# Minibinder edits at an exposed edge of Antigen 43

The site on this truncated form of Escherichia coli Antigen 43 poses a mixed chemical problem. Exposed backbone groups need hydrogen-bond partners to replace water, while the hydrophobic side chains beside them need cover.

Target sequence: MHNGGTASGTVVNSDGWQIIKEGGLADFTTVNQKGKLQVNAGGTATNVTLKQGGALVTSTAATVLGRPSGEFHVENGKADGVVLESGGRLDVLEGHSAWKTLVDDGGTLAVSAGGKATGVTMTSGGALIADQWCHC

Starting minibinder, 94 residues: LKLIIDINKGLSEKELADKVKKRFSKKQQKDFIKFIRAMRKNGFRAIIIFDDDKGIIKLRMYKSPNATKAPVKFTFESVESFIALIKAYVKQLQ

Modelled complex:
């Protein structure tokens, strides 16, 4: 998926890596174990099924809507219910927030200065980055 | 009832361990002190708030010892998650 392209019904399997760039749109993406879905700032992924062991790599500047509705989302600078494992990563930008983030084995939560993560659950295999102090 | 710890208010590691001993296991106390030590060594500031009424722990981290603005903020609903996060952060600093 590149530069405003559209994809529907993608299945991302082991060692598969789908990238949705700014202006890109994917709908009904399924991320299986060891698959990776990356949604860059300004990219959009809707109806995402993130299976156990699948990796979501995104930021609060992207739109990622989980399936079924209400399962998890990243939208309008807010993340809710995101599970990070197996190479998954969520960047919470300045002035943005994340709620109920689970950082499991191999997951990474990165929070910028002025960002907030509430209700964090972290296991021993999770990682944190909190030194990215960007004030432009 | 809240316990508020600002790591830059001059408390010794022993005093800090004593303040948290009822909330942490012995192993968790050691992990907490390692975090405090790492933050102080790097010239960072941390404020930890144990809010017993809500059953949450709040953490604010700042990149300088006197900073008051733009912290990285976390909340936790368990001691285990708080300890896991600060251990991950200490590892990141190495």
């Amino acid at each position: 998926m590149h530069n405003g392209g559209t994809a529907s019904g993608t299945v991302v399997n082991s060692d598969g890596w789908q990238i949705i760039k700014e202006g890109g749109l994917a709908d009904f993406t399924t991320v299986n174990q060891k698959g990776k879905l990356q949604v860059n700032a300004g990219g959009t992924a809707t109806n995402v099924t993130l299976k156990q062991g699948g990796a979501l790599v995104t930021s609060t500047a992207a739109t990622v809507l989980g399936r079924p509705s209400g399962e998890f989302h990243v939208e309008n600078g807010k993340a809710d219910g995101v599970v990070l494992e197996s190479g998954g990563r969520l960047d919470v930008l300045e002035g943005h927030s994340a709620w109920k983030t689970l950082v499991d084995d191999g997951g990474t939560l990165a929070v910028s200065a002025g960002g907030k993560a509430t209700g964090v659950t972290m296991t021993s295999g999770g990682a944190l980055i909190a030194d990215q102090w960007c004030h432009c | 009832l809240k316990l508020i710890i600002d790591i830059n208010k001059g408390l010794s590691e022993k005093e800090l361990a004593d303040k948290v001993k009822k909330r942490f296991s012995k192993k968790q106390q050691k992990d907490f002190i390692k975090f405090i030590r790492a933050m102080r060594k790097n010239g960072f500031r941390a404020i930890i708030i144990f809010d017993d009424d809500k059953g949450i722990i709040k953490l604010r981290m700042y990149k300088s010892p006197n900073a008051t603005k733009a912290p990285v903020k976390f909340t936790f609903e368990s001691v285990e998650s708080f300890i896991a996060l600060i251990k991950a952060y200490v590892k990141q600093l190495q």

All structures and binding effects described here are computed, not measured.

The binder's fourth strand and the loop before it pair with the target backbone between G114 and V120, while its third helix covers target M122 and L128. Each mutant is made from and compared with the template, the best design so far, and its edits are dropped unless stated otherwise. Residues belong to the binder unless labelled as the target's.

## F74W+Q92T

Strand residue F74 rests against target V111, A117 and L128, and helix residue Q92 against target I129. Placed in the template, F74W+Q92T shifts predicted binding unfavorably. No reliable bound structure emerges. Tryptophan may be too bulky here, but the two edits cannot be judged separately.

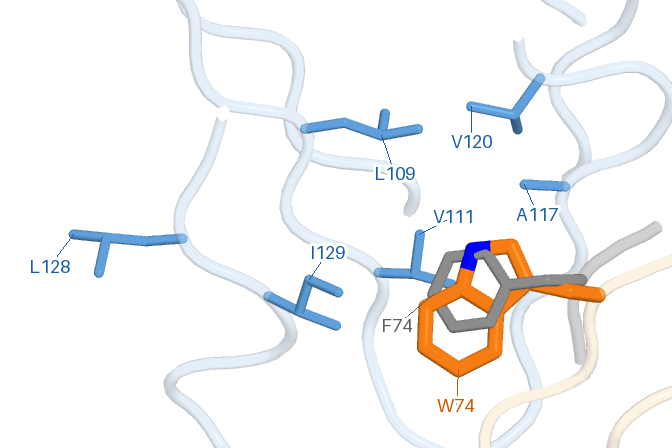
F74W near target V111, A117 and L128, with the old side chain gray, the new one orange and target residues blue. Each close-up shows one of several predicted models, with close polar atoms joined by dashes; the discussion ignores those that don't recur across predictions.

## P71L

Loop residue P71 forms a backbone hydrogen bond with target G114. Calculations indicate that P71L strongly disfavors complex formation. The mutant cannot be placed with confidence. Proline's ring may hold the loop in a shape suited to pairing.

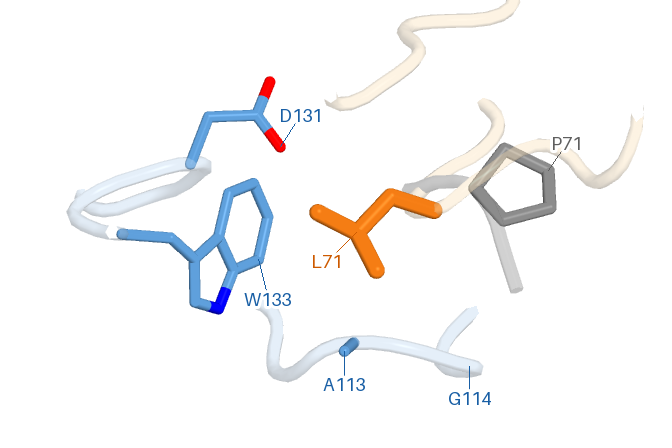
P71L beside target A113 and G114.

## S81D+A84L

On the helix, S81 grazes target V120, T121 and M122, and A84 lies against that methionine. Versus the template, S81D+A84L is predicted to bind about equally well. Both new residues keep similar contacts. Added packing elsewhere on the helix may offset the strand's lost contacts with target V120.

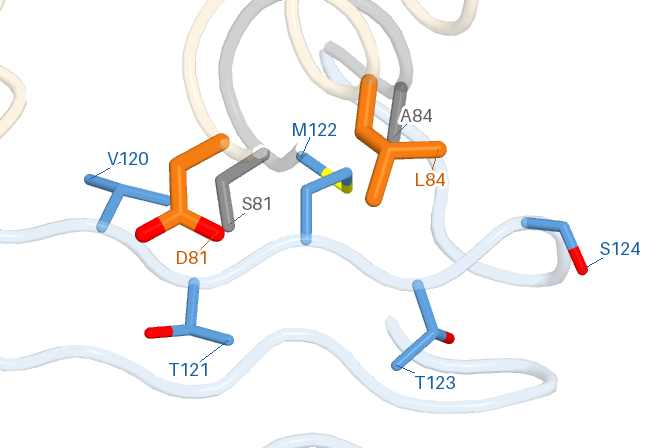
S81D+A84L along target V120 through S124.

## F76I+L93A

Strand residue F76 contacts target V120, while helix residue L93 has no lasting target partner. With F76I+L93A in place, the modelled target is engaged about as well as by the template. I76 only skims target V120, but E77 and A84 reach target G119 and T123 respectively, perhaps compensating.

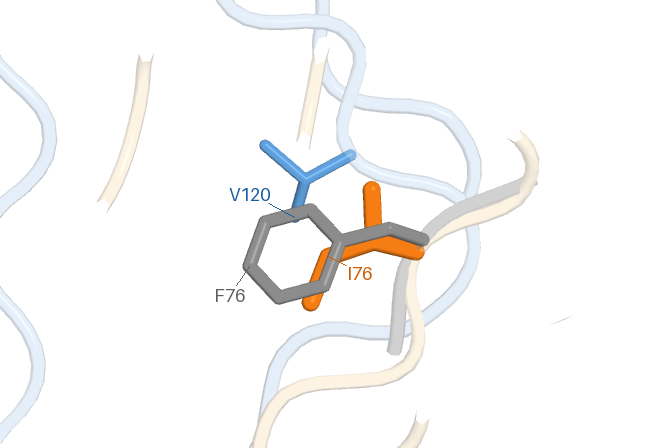
F76I next to target V120.

## A84R

A84 sets its methyl group against target M122. Swap in A84R and the mutant is expected to bind much like the template. Arginine hydrogen-bonds to the target M122 backbone and also contacts target T123. The cost of ordering its long side chain may cancel those gains.

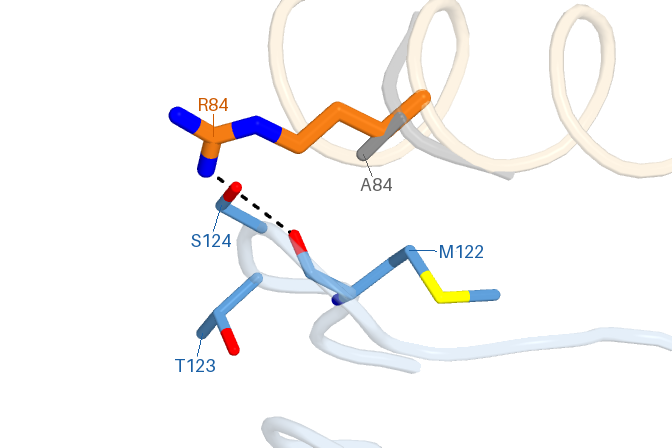
A84R beside target M122, T123 and S124.

## F74S

F74 covers the hydrophobic patch of target V111, A117 and L128. The mutant carrying F74S falls far short of the template in predicted binding. Its bound position is uncertain, but a small polar serine would presumably leave the patch uncovered.

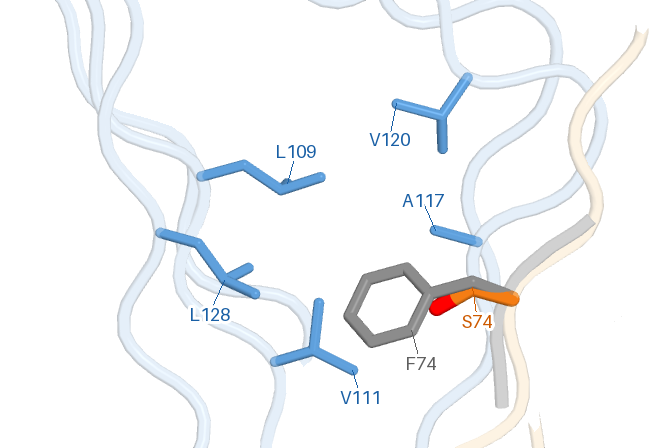
F74S, laid onto the template's pose, near target V111, A117 and L128.

## F44K+K73E

Loop residue F44 makes no consistent target contact. Strand residue K73 pairs with the backbone of target G115 and A117 and lies against target K116. Together, F44K+K73E shift computed binding favorably, and this mutant becomes the template.

K44 forms a salt bridge with target D131. E73 keeps the backbone bonds and plausibly relieves repulsion from target K116. The helix gains contacts with target M122 and L128, while the strand loses those with target V120. Charge matching is a likely explanation, though neither edit can be credited alone.

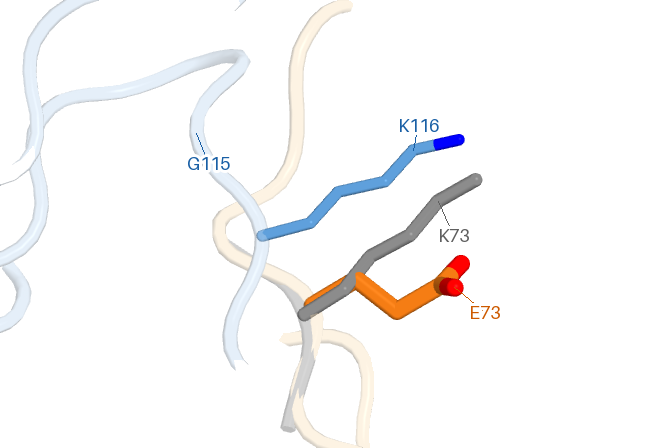
K73E beside target G115 and K116.

## A70G

Loop residue A70 bonds through its backbone to target G114. Calculations indicate that A70G disfavors complex formation. The bond survives, and the strand regains target V120 as the helix gives up its recently added contacts. Glycine's flexibility may make the loop costlier to order.

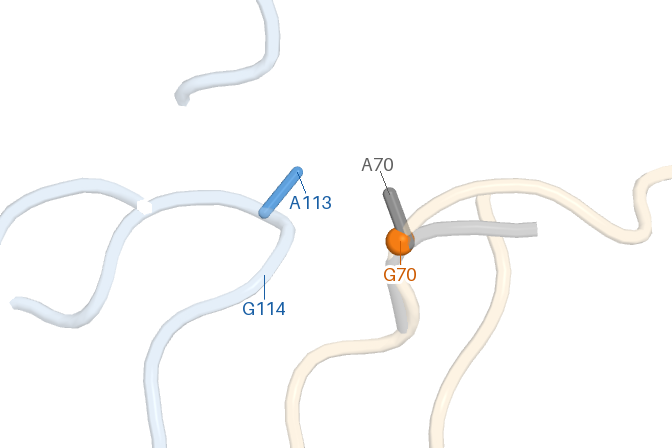
A70G near target A113 and G114.

## K63R+Y89L

Loop residue K63 leans on target W133, and helix residue Y89 lightly touches target L128 and A130. Versus the template, K63R+Y89L is predicted to bind worse. R63 loses that packing, although L89, M39, K44 and L93 all now reach target W133. The contacts do not clearly explain the decline.

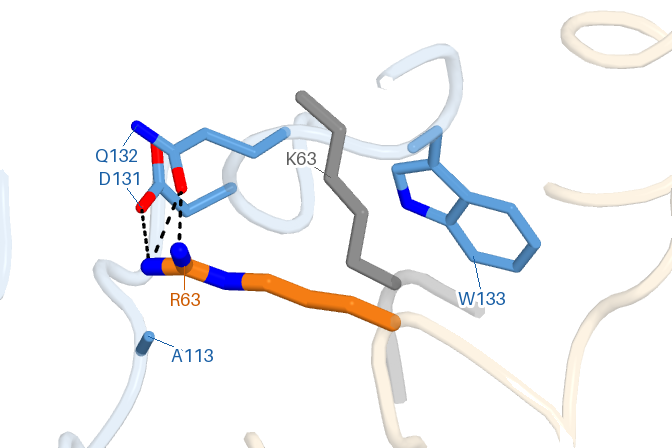
K63R near target A113, D131, Q132 and W133.

## F74Y

In this template, F74 touches target V111, A117, L128 and A130. With F74Y in place, the modelled target is engaged less well. Tyrosine retains only target V111, probably because its hydroxyl is hard to bury among nonpolar groups.

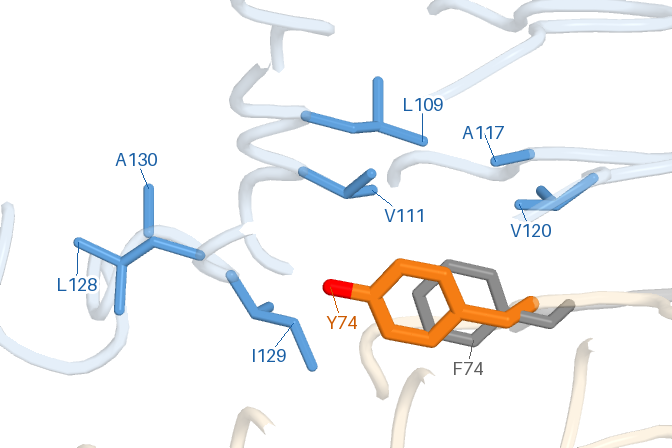
F74Y among target V111, A117, L128 and A130.

## P71T

P71 pairs with target G114 just ahead of the binder strand. Swap in P71T and the result is a weaker predicted binder. Threonine keeps that bond and touches target A113, but backbone bonds from A70 to target G114 and from E73 to target G115 disappear. This fits a role for proline in aligning its neighbors.

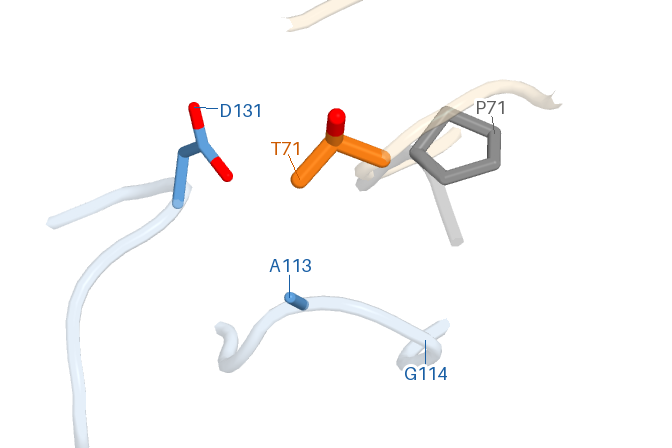
P71T near target A113, G114 and D131.

## L85F

From the helix, L85 nestles against target V120, M122 and L128. The mutant carrying L85F underperforms the template in computed binding. Phenylalanine keeps the latter two contacts but loses target V120, suggesting that a flat ring fits this space less well.

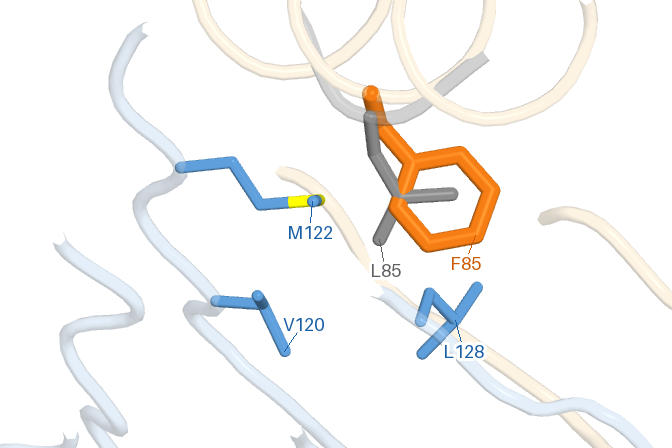
L85F among target V120, M122 and L128.

## A84I

The small side chain of A84 meets target M122. Placed in the template, A84I shifts predicted binding unfavorably. Isoleucine has the same partner, so contacts offer no explanation. Branching close to the backbone may be awkward in this helix.

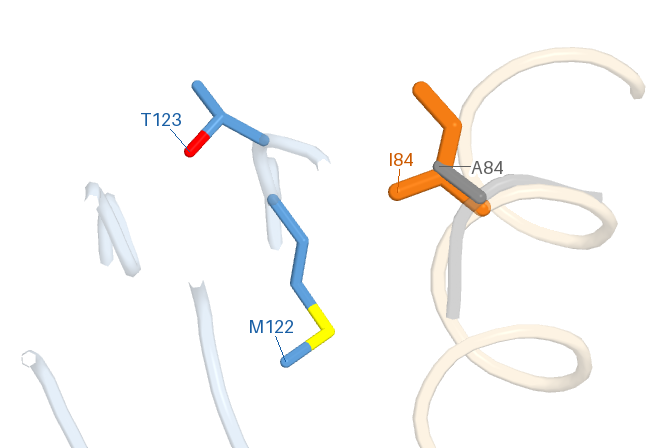
A84I beside target M122 and T123.

## K44H+A88Y

K44 supplies the salt bridge to target D131, and helix residue A88 touches target M122. Calculations indicate that K44H+A88Y disfavors complex formation. Histidine, usually uncharged, loses the bridge. Y88 adds packing on target A127 and L128 and bonds to the latter's backbone, while Q92 releases target L128 and K63 releases target W133. Lost charge, added bulk or both may be responsible.

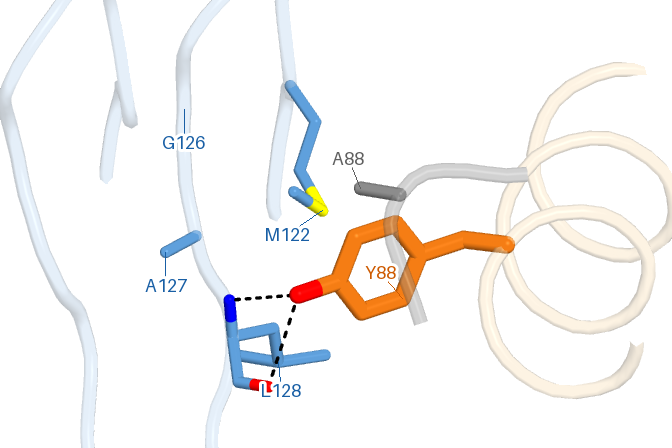
A88Y near target M122, A127 and L128.

## K63W

K63 lies against the ring of target W133. Versus the template, K63W is expected to bind worse. Tryptophan contacts target Q132 and W133, and the strand regains target V120, but A88 and Q92 lose their hold on target M122 and L128. The larger group may tilt the helix away.

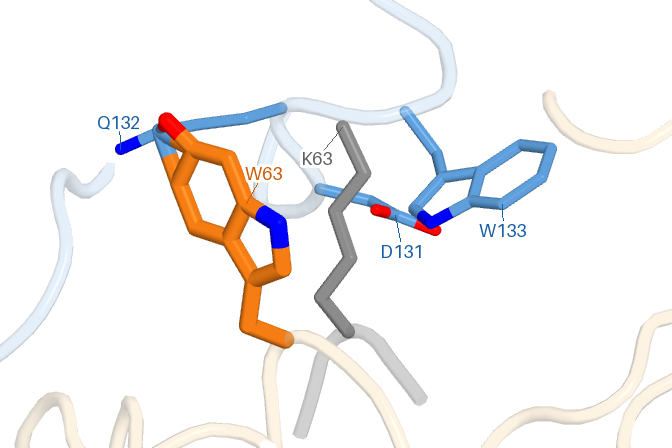
K63W near target D131, Q132 and W133.

## P71Y

P71 contributes a backbone bond to target G114. With P71Y in place, predicted engagement of the target is far poorer than the template's. No dependable arrangement is found. As with leucine and threonine, losing proline's constraint is a plausible cause, perhaps worsened by size.

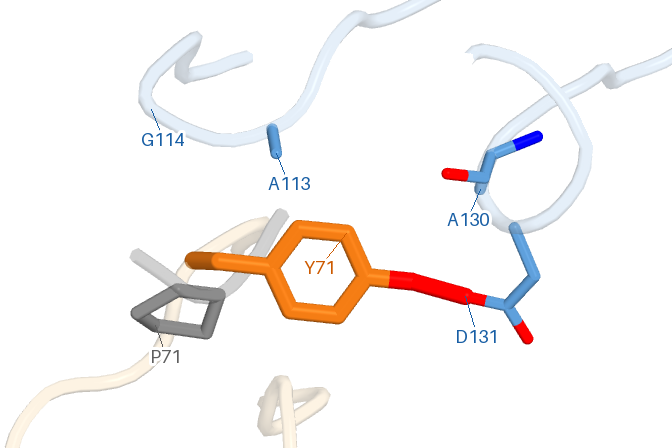
P71Y near target A113, G114, A130 and D131.

## A84N

A84 contacts only M122 in the facing target loop. Swap in A84N and the mutant ends up a much stronger predicted binder, becoming the template.

Asparagine hydrogen-bonds to the target M122 backbone and fits against target M122, T123 and S124. T75 and F76 recover target V120 and S81 gains target T121, although A88 and Q92 let go of target M122 and L128. Arginine makes the same kind of bond in the earlier template without benefit, so the advantage probably comes from a short amide that fits the loop closely.

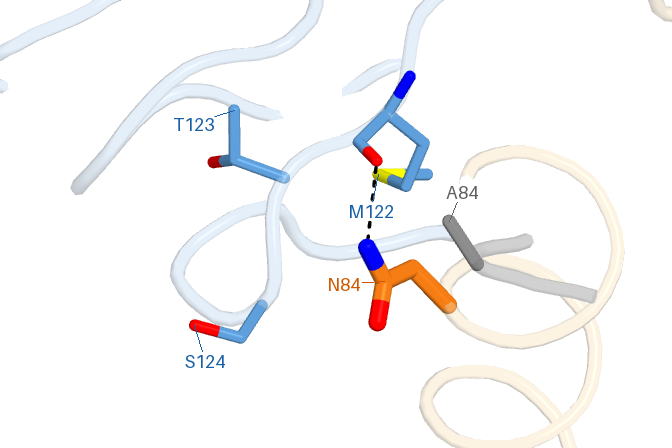
A84N beside target M122, T123 and S124.

## T68K+V72P

Loop residue T68 has no regular target partner, while strand residue V72 contacts target V111 and W133. The mutant carrying T68K+V72P greatly underperforms the template in modelled binding. K68 remains unengaged. P72 touches target V111, S112 and A113 but not target W133, and the bond from P71 to target G114 is lost. Proline may distort the strand's entrance, though its effect is not isolated.

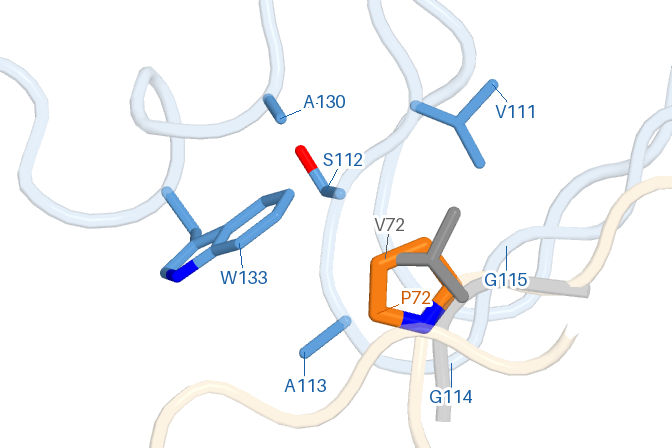
V72P near target V111, S112, A113, G114 and W133.

## M61F

M61, on the third strand, brushes target L128, A130 and W133. Placed in the template, M61F shifts computed binding unfavorably. Phenylalanine settles against target A130 and W133, but A88 loses target A127 and Q92 loses its bond to the target A130 backbone. The ring may gain its place at the helix's expense.

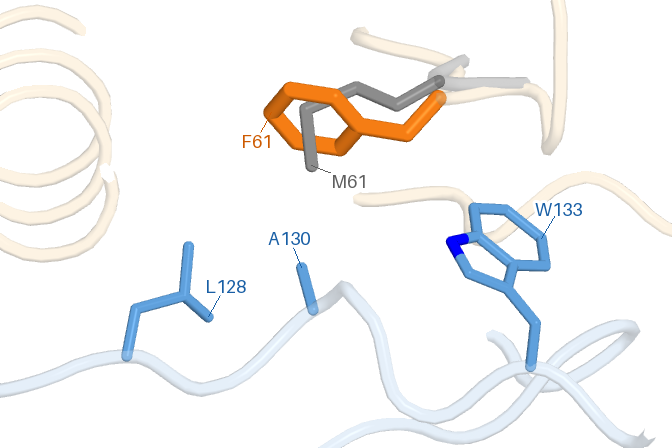
M61F near target L128, A130 and W133.

## F44K+K73E+A84N

The best design of the series carries these three edits and is predicted to bind far better than the start, with a confidently modelled interface.

Final sequence: LKLIIDINKGLSEKELADKVKKRFSKKQQKDFIKFIRAMRKNGKRAIIIFDDDKGIIKLRMYKSPNATKAPVEFTFESVESFINLIKAYVKQLQ

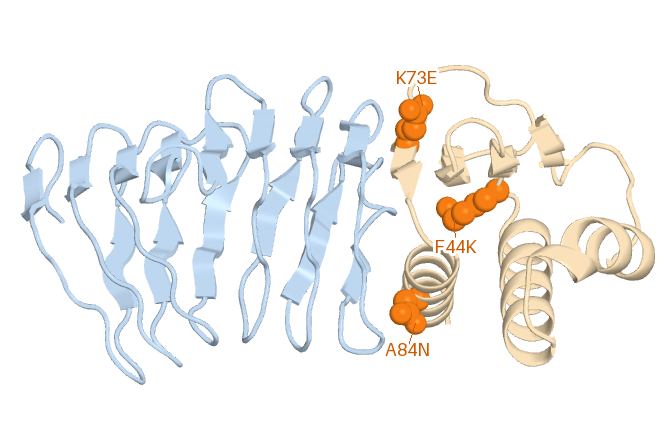
The final complex, with the target pale blue, the binder pale orange and the side chains changed by F44K+K73E+A84N as orange spheres.

The predictions favor a binder whose residues 70 to 75 pair with the target's exposed backbone, with alanine at 70 and proline at 71 leading into the strand. V72, F74 and L85 cover the hydrophobic surface, where fit appears to matter more than size: phenylalanine is preferred at 74 and leucine at 85.

Around that core, they favor a compact amide at 84 facing target M122 through S124, lysine at 63 against target W133, and the combination of K44 near target D131 with E73 near target K116. They argue against loosening the entry loop, adding a hydroxyl at 74, or putting larger aromatic groups at 61, 63 or 85, even when these add local contacts.